# Side-chain swaps in a minibinder against an Archaeoglobi TIGR00454 family protein

The target is a TIGR00454 family protein from Archaeoglobi, or possibly one domain of it.

Target sequence: MISLLMCGGRGTRLGRGEKPLFEVCGMRLIDHSINALKRCRLIGVTSPFTPRTEEYLIERGYEVYRAKGIGFIEDYRECIISLSLKGPLLIVSADLVYLRDGIIDEILEFYSRCGRKSLKVVKDGEPVGINIVVAEIEGEQDEESYIVNEVINVNTPEDAERAEKLWISMKKG

Starting minibinder, 65 residues: MAKRKRRLIRAAPVLVGDLESVRDIVRRLAERYPARDIEIIVRRRETKNGIGYKLYISRFEEESQ

Predicted complex (target, then binder):
């Protein structure tokens, strides 16, 4: 499956620099998602706000689309249209820490059997920034929700500290 | 001089919707890599969003042998 890794946001709450390049749990945030998406054909979706993240992806040989940076949905829609993408696409935020292996594989397995065209991953009733959408469908899609508790969105230094504590606890166990 | 061996890296597609983005990407790559270590081919393409640009980026490294 093609995965769009959304790395184009402004992400200013972690201080200077671009959020996808912020280090947490021993690696850059973007690398947590790259590792989780290793079975997918990854396309990095960047913006004028994330030129250093874009350079990082280019240097490592990843496919890149630079969007306008208008918003999460607007940017992945722009990418779909410009690249003429088809079928189900995995849309993933670049601000996640995955506390165990195989989460993306489980999401894809559930999707393959749930009978719905789209999927939204939630934690505590809130979207985490992992979705499956059908590229050809505009507007409202036939959507299912899937619960995952082992991901952490990192937006603030407090989020990063919490992720570090949980990472050590769960990876050692 | 010794025979130059190079490892190729290509990011494809790198697609952008405007010429300013092309300039920014090319400028940043040119500042980072010596001319002998990088090639950038820019192709103008018609897309469903209008005129876009595909960048084919080849990076080269000298092998130590």
């Amino acid at each position: 499956m093609i995965s769009l890794l959304m790395c184009g946001g402004r992400g200013t709450r972690l201080g200077r620099g671009e959020k996808p390049l912020f280090e947490v749990c021993g690696m850059r945030l973007i690398d947590h998602s790259i590792n989780a998406l290793k079975r997918c054909r990854l396309i990095g979706v960047t913006s004028p706000f994330t030129p250093r993240t874009e350079e990082y992806l280019i240097e490592r040989g990843y496919e890149v689309y630079r969007a306008k940076g208008i918003g999460f949905i607007e940017d992945y829609r722009e990418c779909i249209i410009s690249l003429s993408l088809k079928g189900p696409l995995l849309i993933v935020s670049a601000d996640l820490v995955y506390l165990r292996d195989g989460i993306i594989d489980e999401i894809l397995e559930f999707y393959s059997r749930c009978g719905r065209k789209s999927l939204k991953v939630v934690k505590d009733g809130e979207p985490v920034g992992i979705n499956i959408v059908v590229a050809e469908i505009e507007g409202e899609q036939d959507e299912e929700s899937y619960i995952v508790n082992e991901v952490i969105n990192v937006n603030t230094p407090e989020d990063a500290e919490r992720a570090e504590k949980l990472w050590i606890s769960m990876k050692k166990g | 001089m010794a025979k130059r061996k190079r490892r190729l890296i290509r990011a494809a597609p790198v697609l952008v919707g405007d010429l300013e983005s092309v300039r920014d990407i090319v400028r940043r790559l040119a500042e980072r890599y010596p001319a002998r270590d990088i090639e950038i081919i820019v192709r103008r393409r018609e897309t469903k969003n209008g005129i876009g640009y595909k960048l084919y980026i080849s990076r080269f490294e000298e092998e130590s042998q």

The site centres on the target strand carrying Val64, Tyr65 and Arg66, which pairs with the binder's first strand. On one side, a target helix presents Ile58 among the acidic Glu54, Glu55 and Glu59. On the other, a second target helix offers Ile81, Ser82 and Leu83.

Every structure and every effect on binding described here is computed rather than measured. Each round makes one or two swaps in the binder and compares the result with the template, the best design so far.

## Round 1: Ala12Glu/Arg28Glu

Ala12, on the binder's first strand, grazes target Glu63, while Arg28, on its helix, rests against target Pro51. Making both glutamate is predicted to destabilize the complex severely, and no reliable binding mode emerges. Repulsion from the acidic site is a likely cause, though the swaps are not separated here.

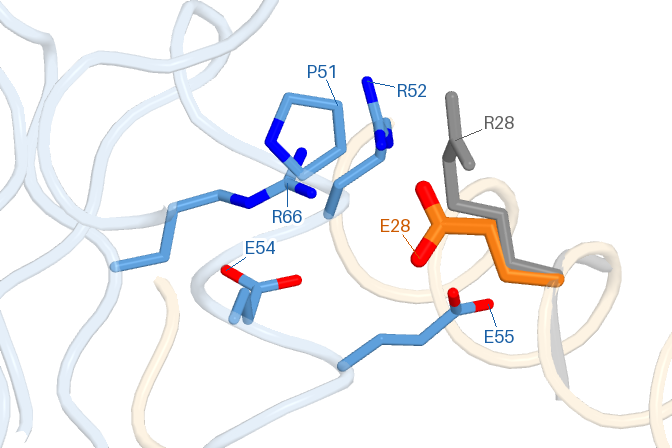
Arg28Glu is overlaid on the template's pose near target Pro51, Glu54 and Glu55, with the old side chain gray, the new one orange and target residues blue. The close-ups each come from a single predicted structure, whose polar contacts are dashed; the description keeps to bonds found in a majority of the models.

## Round 2: Asp24Leu

Asp24, in the binder's helix, forms a salt bridge with target Arg66. Leucine is expected to hurt badly, leaving the binder's placement uncertain. It is similar in shape to aspartate but uncharged, so it probably deprives the arginine of an important partner.

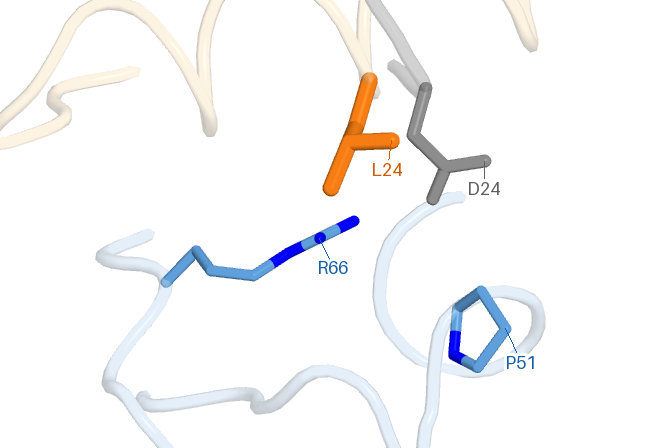
Asp24Leu is shown with target Pro51 and Arg66.

## Round 3: Ile25Tyr

The neighbouring Ile25 lies against target Glu54 and Arg66. Tyrosine here is predicted to be highly damaging. The variant cannot be positioned with confidence, perhaps because the ring is too large for the space between the binder's helix and the target.

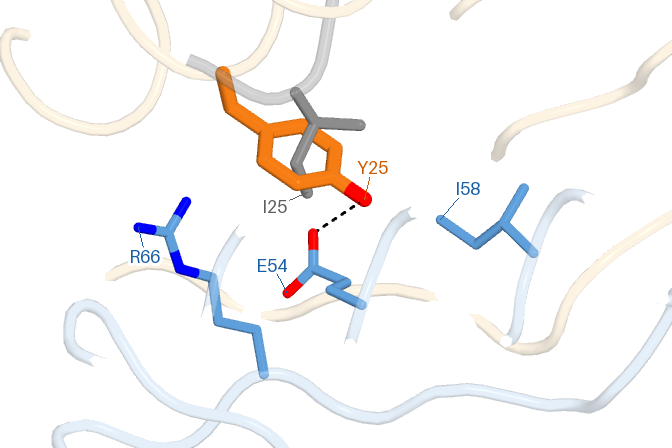
Ile25Tyr appears beside target Glu54, Ile58 and Arg66.

## Round 4: Lys48Pro/Arg59Trp

Lys48 sits in a binder loop near the like charge of target Lys86, and Arg59, on the binder's third strand, only brushes target Glu59. The pair is predicted to stabilize the complex and enters the template.

Pro48 now meets target Ile81, and Trp59 covers target Ile58 and Glu59. The binder's Arg10 and Ala12 also gain contacts with target Glu59 and Ile58, respectively. Relief of repulsion and added nonpolar contact may both contribute.

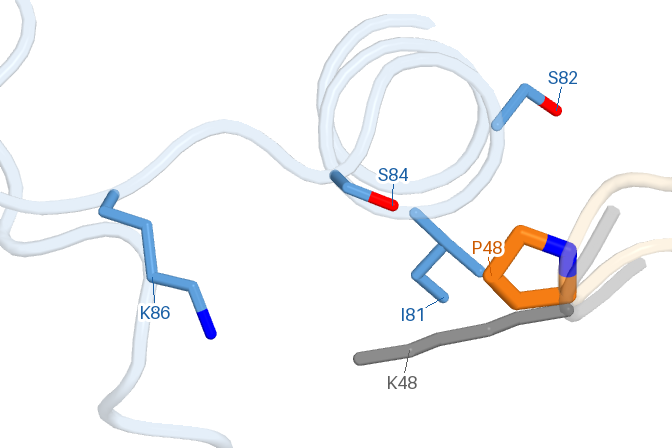
Lys48Pro is drawn with target Ile81, Ser82 and Lys86.

## Round 5: Tyr56Leu/Trp59Arg

On the binder's third strand, Tyr56 has no lasting contact with the target, while Trp59, which returns to arginine, lies on target Ile58 and Glu59. These swaps are expected to help, and both are carried forward.

Arg59 hydrogen-bonds to the backbone of target Glu59 as binder Arg10 loses that bond, and binder Arg28 gains a salt bridge to target Glu55. Arginine may suit this acidic helix better, or Leu56 may act indirectly through the fold.

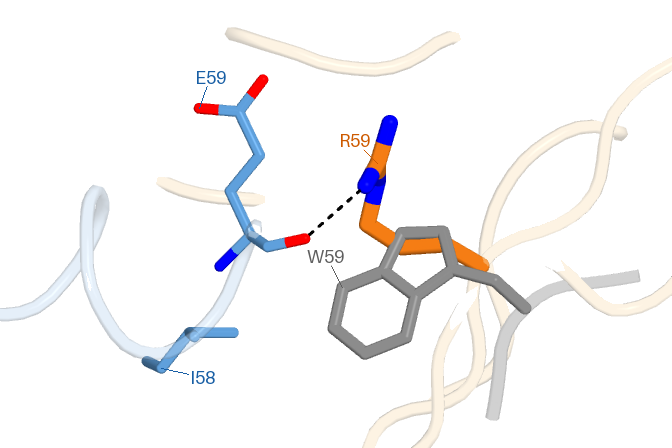
Trp59Arg is shown beside target Ile58 and Glu59.

## Round 6: Ile57Val

Ile57, also on the third strand, touches target Ile58. Trimming it to valine is predicted to be advantageous, so Val57 joins the template. The same contact remains, which leaves the gain unexplained, although a smaller branched side chain might fit more comfortably.

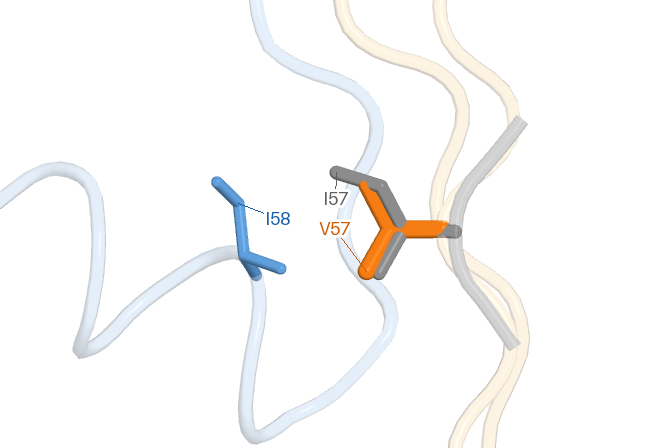
Ile57Val is drawn with target Ile58.

## Round 7: Pro13Arg/Val14Arg

Binder Pro13 touches target Glu63 and shares a backbone hydrogen bond with target Val64, while binder Val14 nestles against target Ile58 and Val64. Arginine at both positions is predicted to destabilize the complex greatly, with no dependable docked arrangement. Neighbouring side chains on a strand point in opposite directions, and the likelier trouble is position 14, which would direct a charge into a hydrophobic patch.

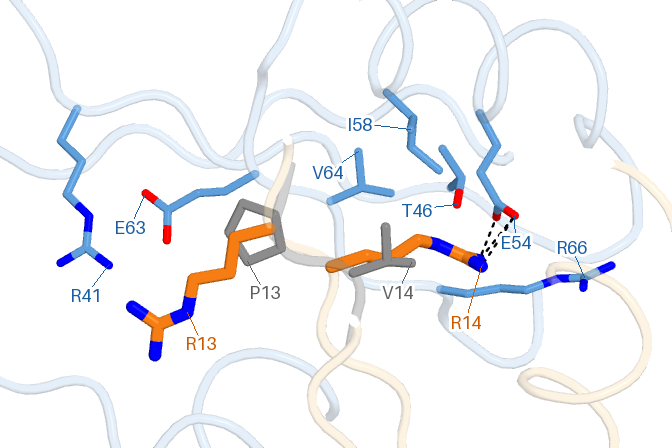
Pro13Arg/Val14Arg appears with target Arg41, Ile58, Glu63 and Val64.

## Round 8: Pro13Ile/Pro48Val

Branched nonpolar residues replace Pro13, beside target Glu63, and Pro48, against target Ile81. The pair is predicted to be tolerated without real gain, and the template stands.

Ile13 loses the contact with target Glu63 but keeps the backbone bond to target Val64, and Val48 still reaches target Ile81. Neither proline ring therefore seems essential.

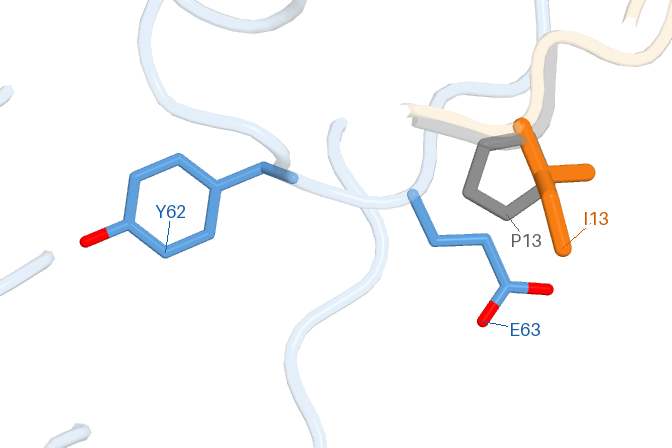
Pro13Ile is shown near target Tyr62 and Glu63.

## Round 9: Arg10Tyr/Arg28Ile

The binder's Arg10 lies along target Arg60 and Gly61. Its Arg28 touches target Pro51 and pairs with target Glu55, despite the nearby target Arg52. Replacing both arginines is expected to hurt a great deal.

Tyr10 settles on target Glu59 and Gly61, Ile28 scarcely reaches the target, and binder Arg59 loses its hold on target Glu59. Removing positive charge opposite the acidic helix is a plausible cause, but neither swap can be singled out.

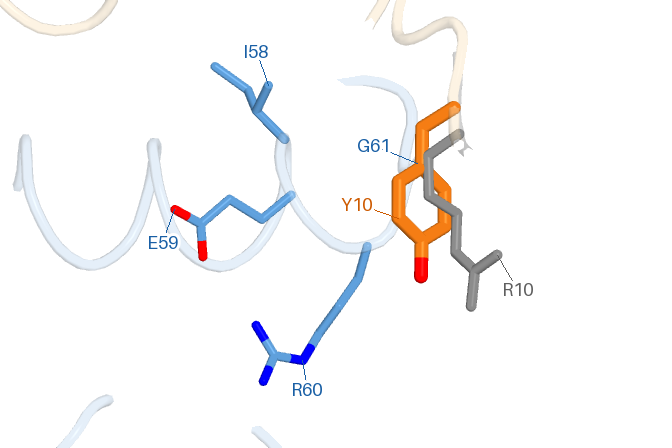
Arg10Tyr is drawn with target Glu59, Arg60 and Gly61.

## Round 10: Arg28Glu

Arg28, the binder's partner for target Pro51 and Glu55, now changes alone. The charge reversal is predicted to be severely damaging, and the binder finds no convincing position. A salt bridge presumably gives way to repulsion, and this swap alone may also have been enough to spoil round 1.

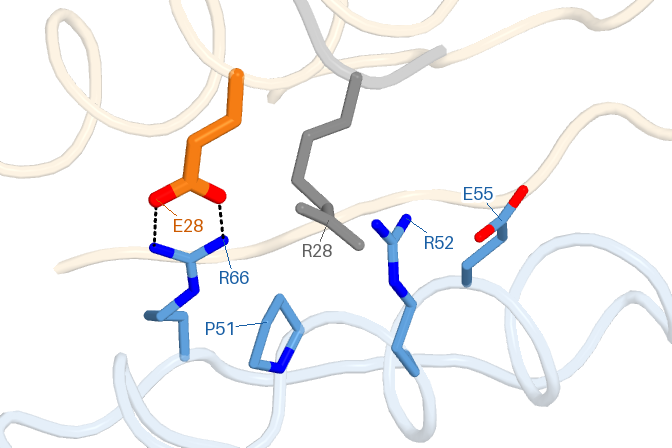
Arg28Glu appears with target Pro51, Arg52 and Glu55.

## Round 11: Tyr33Val/Arg45Tyr

Tyr33, in a binder loop, makes glancing contact with target Glu59, as Arg45, on the second strand, does with target Ser82 and Leu83. Together the swaps are predicted to destabilize the complex.

Val33 stays marginal and Tyr45 has no steady partner. Target Glu59 gains a salt bridge with binder Arg10 but loses one with binder Arg32, along with its contacts to binder Arg59. The cost may lie in this rearrangement.

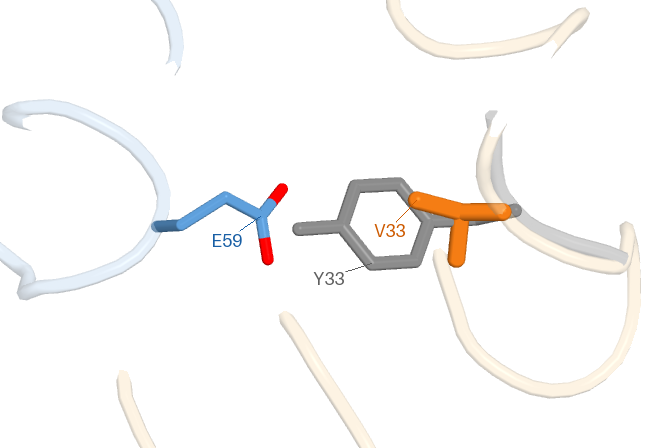
Tyr33Val is shown with target Glu59.

## Round 12: Val14Arg/Arg45Pro

Binder Val14 sits on target Ile58 and Val64, whereas binder Arg45 just skims target Ser82 and Leu83. This pair is expected to hurt severely, and it yields no trustworthy model of the complex.

Arg14 is shared with round 7, strengthening the suspicion that the patch rejects a long, charged residue. Proline could also disturb the second strand, because it lacks a backbone hydrogen-bond donor.

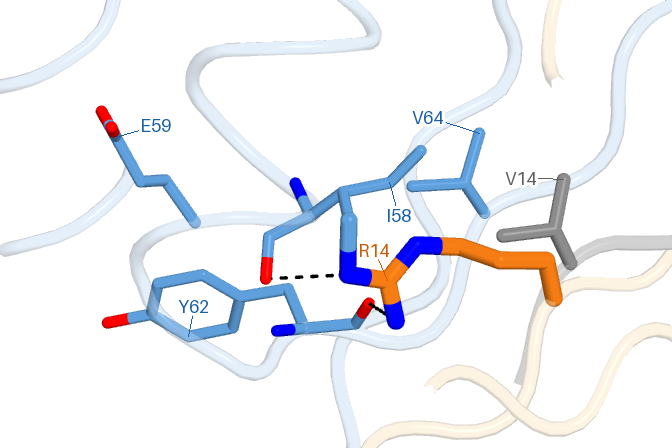
Val14Arg is drawn beside target Ile58 and Val64.

## Round 13: Pro13Tyr/Arg45His

Aromatic rings replace Pro13, next to target Glu63, and Arg45, at the fringe of target Ser82 and Leu83. The predicted effect is neutral, so neither swap is kept.

Tyr13 preserves the backbone bond to target Val64, while His45 makes no persistent contact. Position 13 probably accepts varied side chains because that bond does not depend on them.

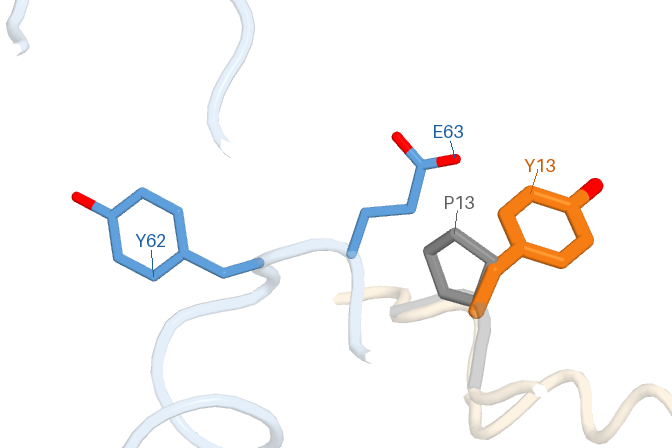
Pro13Tyr appears near target Tyr62 and Glu63.

## Round 14: Pro13Lys/Asp37Asn

Pro13, against target Glu63, becomes lysine, and Asp37, a binder loop residue with no regular target contact, becomes asparagine. The combination is predicted to stabilize the complex and becomes the template.

Lys13 keeps the backbone bond to target Val64 and adds a salt bridge to target Glu63, although it also approaches the positive target Arg41. Isoleucine and tyrosine cannot form that bridge, making it a likely source of the gain. Asn37 remains off the interface, but removing a negative charge may contribute too.

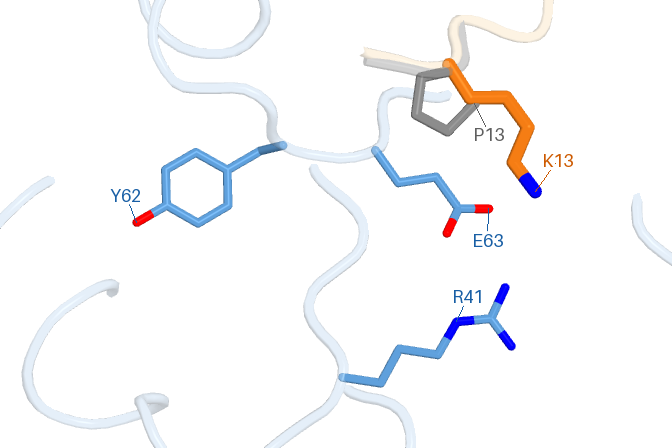
Pro13Lys is shown with target Arg41, Tyr62 and Glu63.

## Round 15: Ala11Val/Ile25Val

Binder Ala11 lightly touches target Gly61, and binder Ile25 leans on target Glu54 and Arg66. Valine at both positions is predicted to be tolerated, leaving the template unchanged.

Val11 remains peripheral, and Val25 only grazes target Glu54, Ile58 and Arg66. Position 25 can apparently lose a little bulk, at least in this pairing.

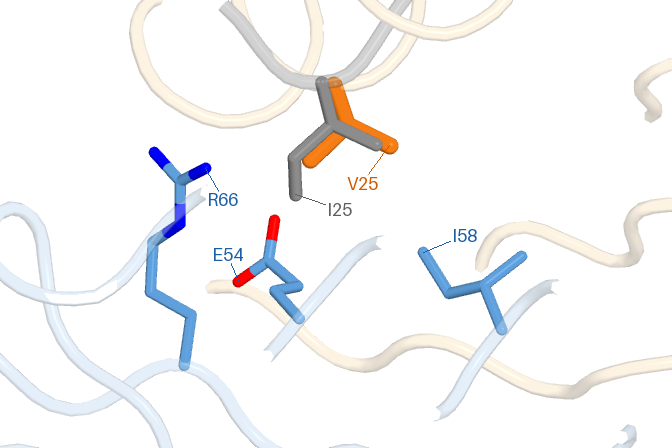
Ile25Val is drawn among target Glu54, Ile58 and Arg66.

## Round 16: Asp24Pro

Proline replaces Asp24, the binder's salt-bridge partner for target Arg66. The swap is expected to hurt. Pro24 hardly reaches the arginine, and binder Asn49 loses its hydrogen bond to the backbone of target Glu78.

New contacts from binder Arg10 and Leu29 do not appear to compensate. As with leucine, the missing charge is the likely cause, and proline may also strain the helix.

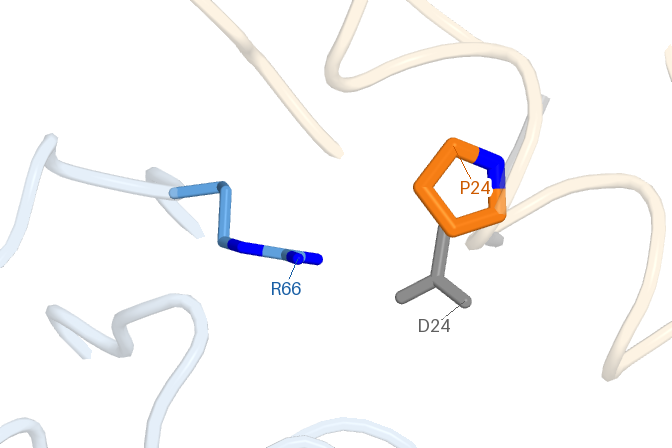
Asp24Pro appears beside target Arg66.

## Round 17: Arg10Tyr/Ile25Met

In the template, Arg10 contacts target Arg60 and Gly61, and Ile25 contacts target Glu54 and Arg66. Swapping both is predicted to be very damaging.

Met25 keeps the same partners, while Tyr10 shifts onto target Ile58 and Glu59. Binder Arg28 loses its packing against target Glu55, and binder Arg59 its bond to the target backbone. Tyr10 is suspect because it also appears in round 9, but it is not tested alone in either round.

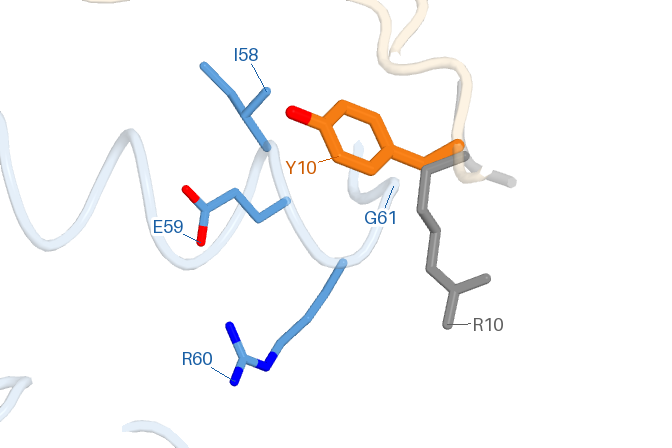
Arg10Tyr is shown with target Ile58, Glu59, Arg60 and Gly61.

## Round 18: Ala12Ile/Tyr33Gln

The binder's Ala12 now fits against target Ile58 and Gly61, while its Tyr33 is only just in reach of target Glu59. The swaps are predicted to destabilize the complex markedly.

Ile12 retains only target Gly61, and Gln33 stays marginal. Binder Arg32 loses its salt bridge to target Glu59, and binder Arg45 its bond to the backbone of target Ser82. Extra bulk at position 12 may shift the binder across the site.

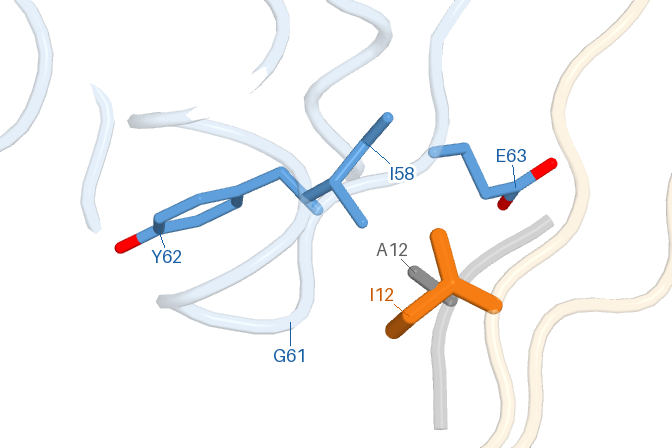
Ala12Ile is drawn near target Ile58, Gly61 and Glu63.

## Round 19: Ile25Tyr

Tyrosine again replaces binder Ile25, which still rests on target Glu54 and Arg66. It is expected to hurt greatly, with no credible bound arrangement. The gains made since round 3 do not rescue it, consistent with a local lack of room.

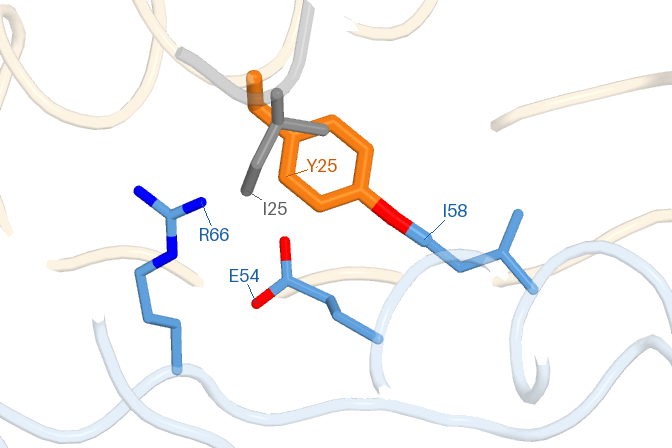
Ile25Tyr appears with target Glu54, Ile58 and Arg66.

## The resulting design

The best design is the template from round 14, which differs from the start by Pro13Lys/Asp37Asn/Lys48Pro/Tyr56Leu/Ile57Val. It is predicted to form a far more stable complex than the starting minibinder, and its interface is modelled with confidence.

Final sequence: MAKRKRRLIRAAKVLVGDLESVRDIVRRLAERYPARNIEIIVRRRETPNGIGYKLLVSRFEEESQ

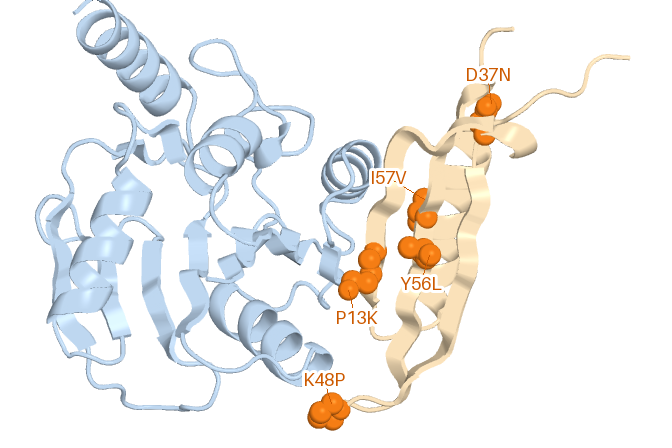
The whole final complex shows the target in pale blue and the binder in pale orange, with side chains that differ from the start as orange spheres.

## What this target wants from a binder

The predictions favor a binder strand whose residues 13 and 15 pair with the backbone of target Val64 and Arg66. Along it, they prefer a small Ala12 and a nonpolar Val14 against target Ile58, with Leu15 lying on target Tyr65 and Leu83. Position 13 is permissive, though lysine offers a salt bridge to target Glu63.

On the binder's helix, they favor complementary charges: Asp24 for target Arg66, and Arg28 and Arg32 for target Glu55 and Glu59. Position 25 suits a modest aliphatic residue. Elsewhere in the binder, they favor Val57 beside target Ile58, proline or valine at 48 against target Ile81 and, less certainly, arginine at 10 and 59. Binder Asn49 supplies hydrogen bonds to target Glu78 and Ser82.

The clearest predicted liabilities are losing the acid at 24, tyrosine at 25 and a negative charge at 28. Arginine at 14, tyrosine at 10 and bulk at 12 also look best avoided, although that evidence comes only from paired swaps.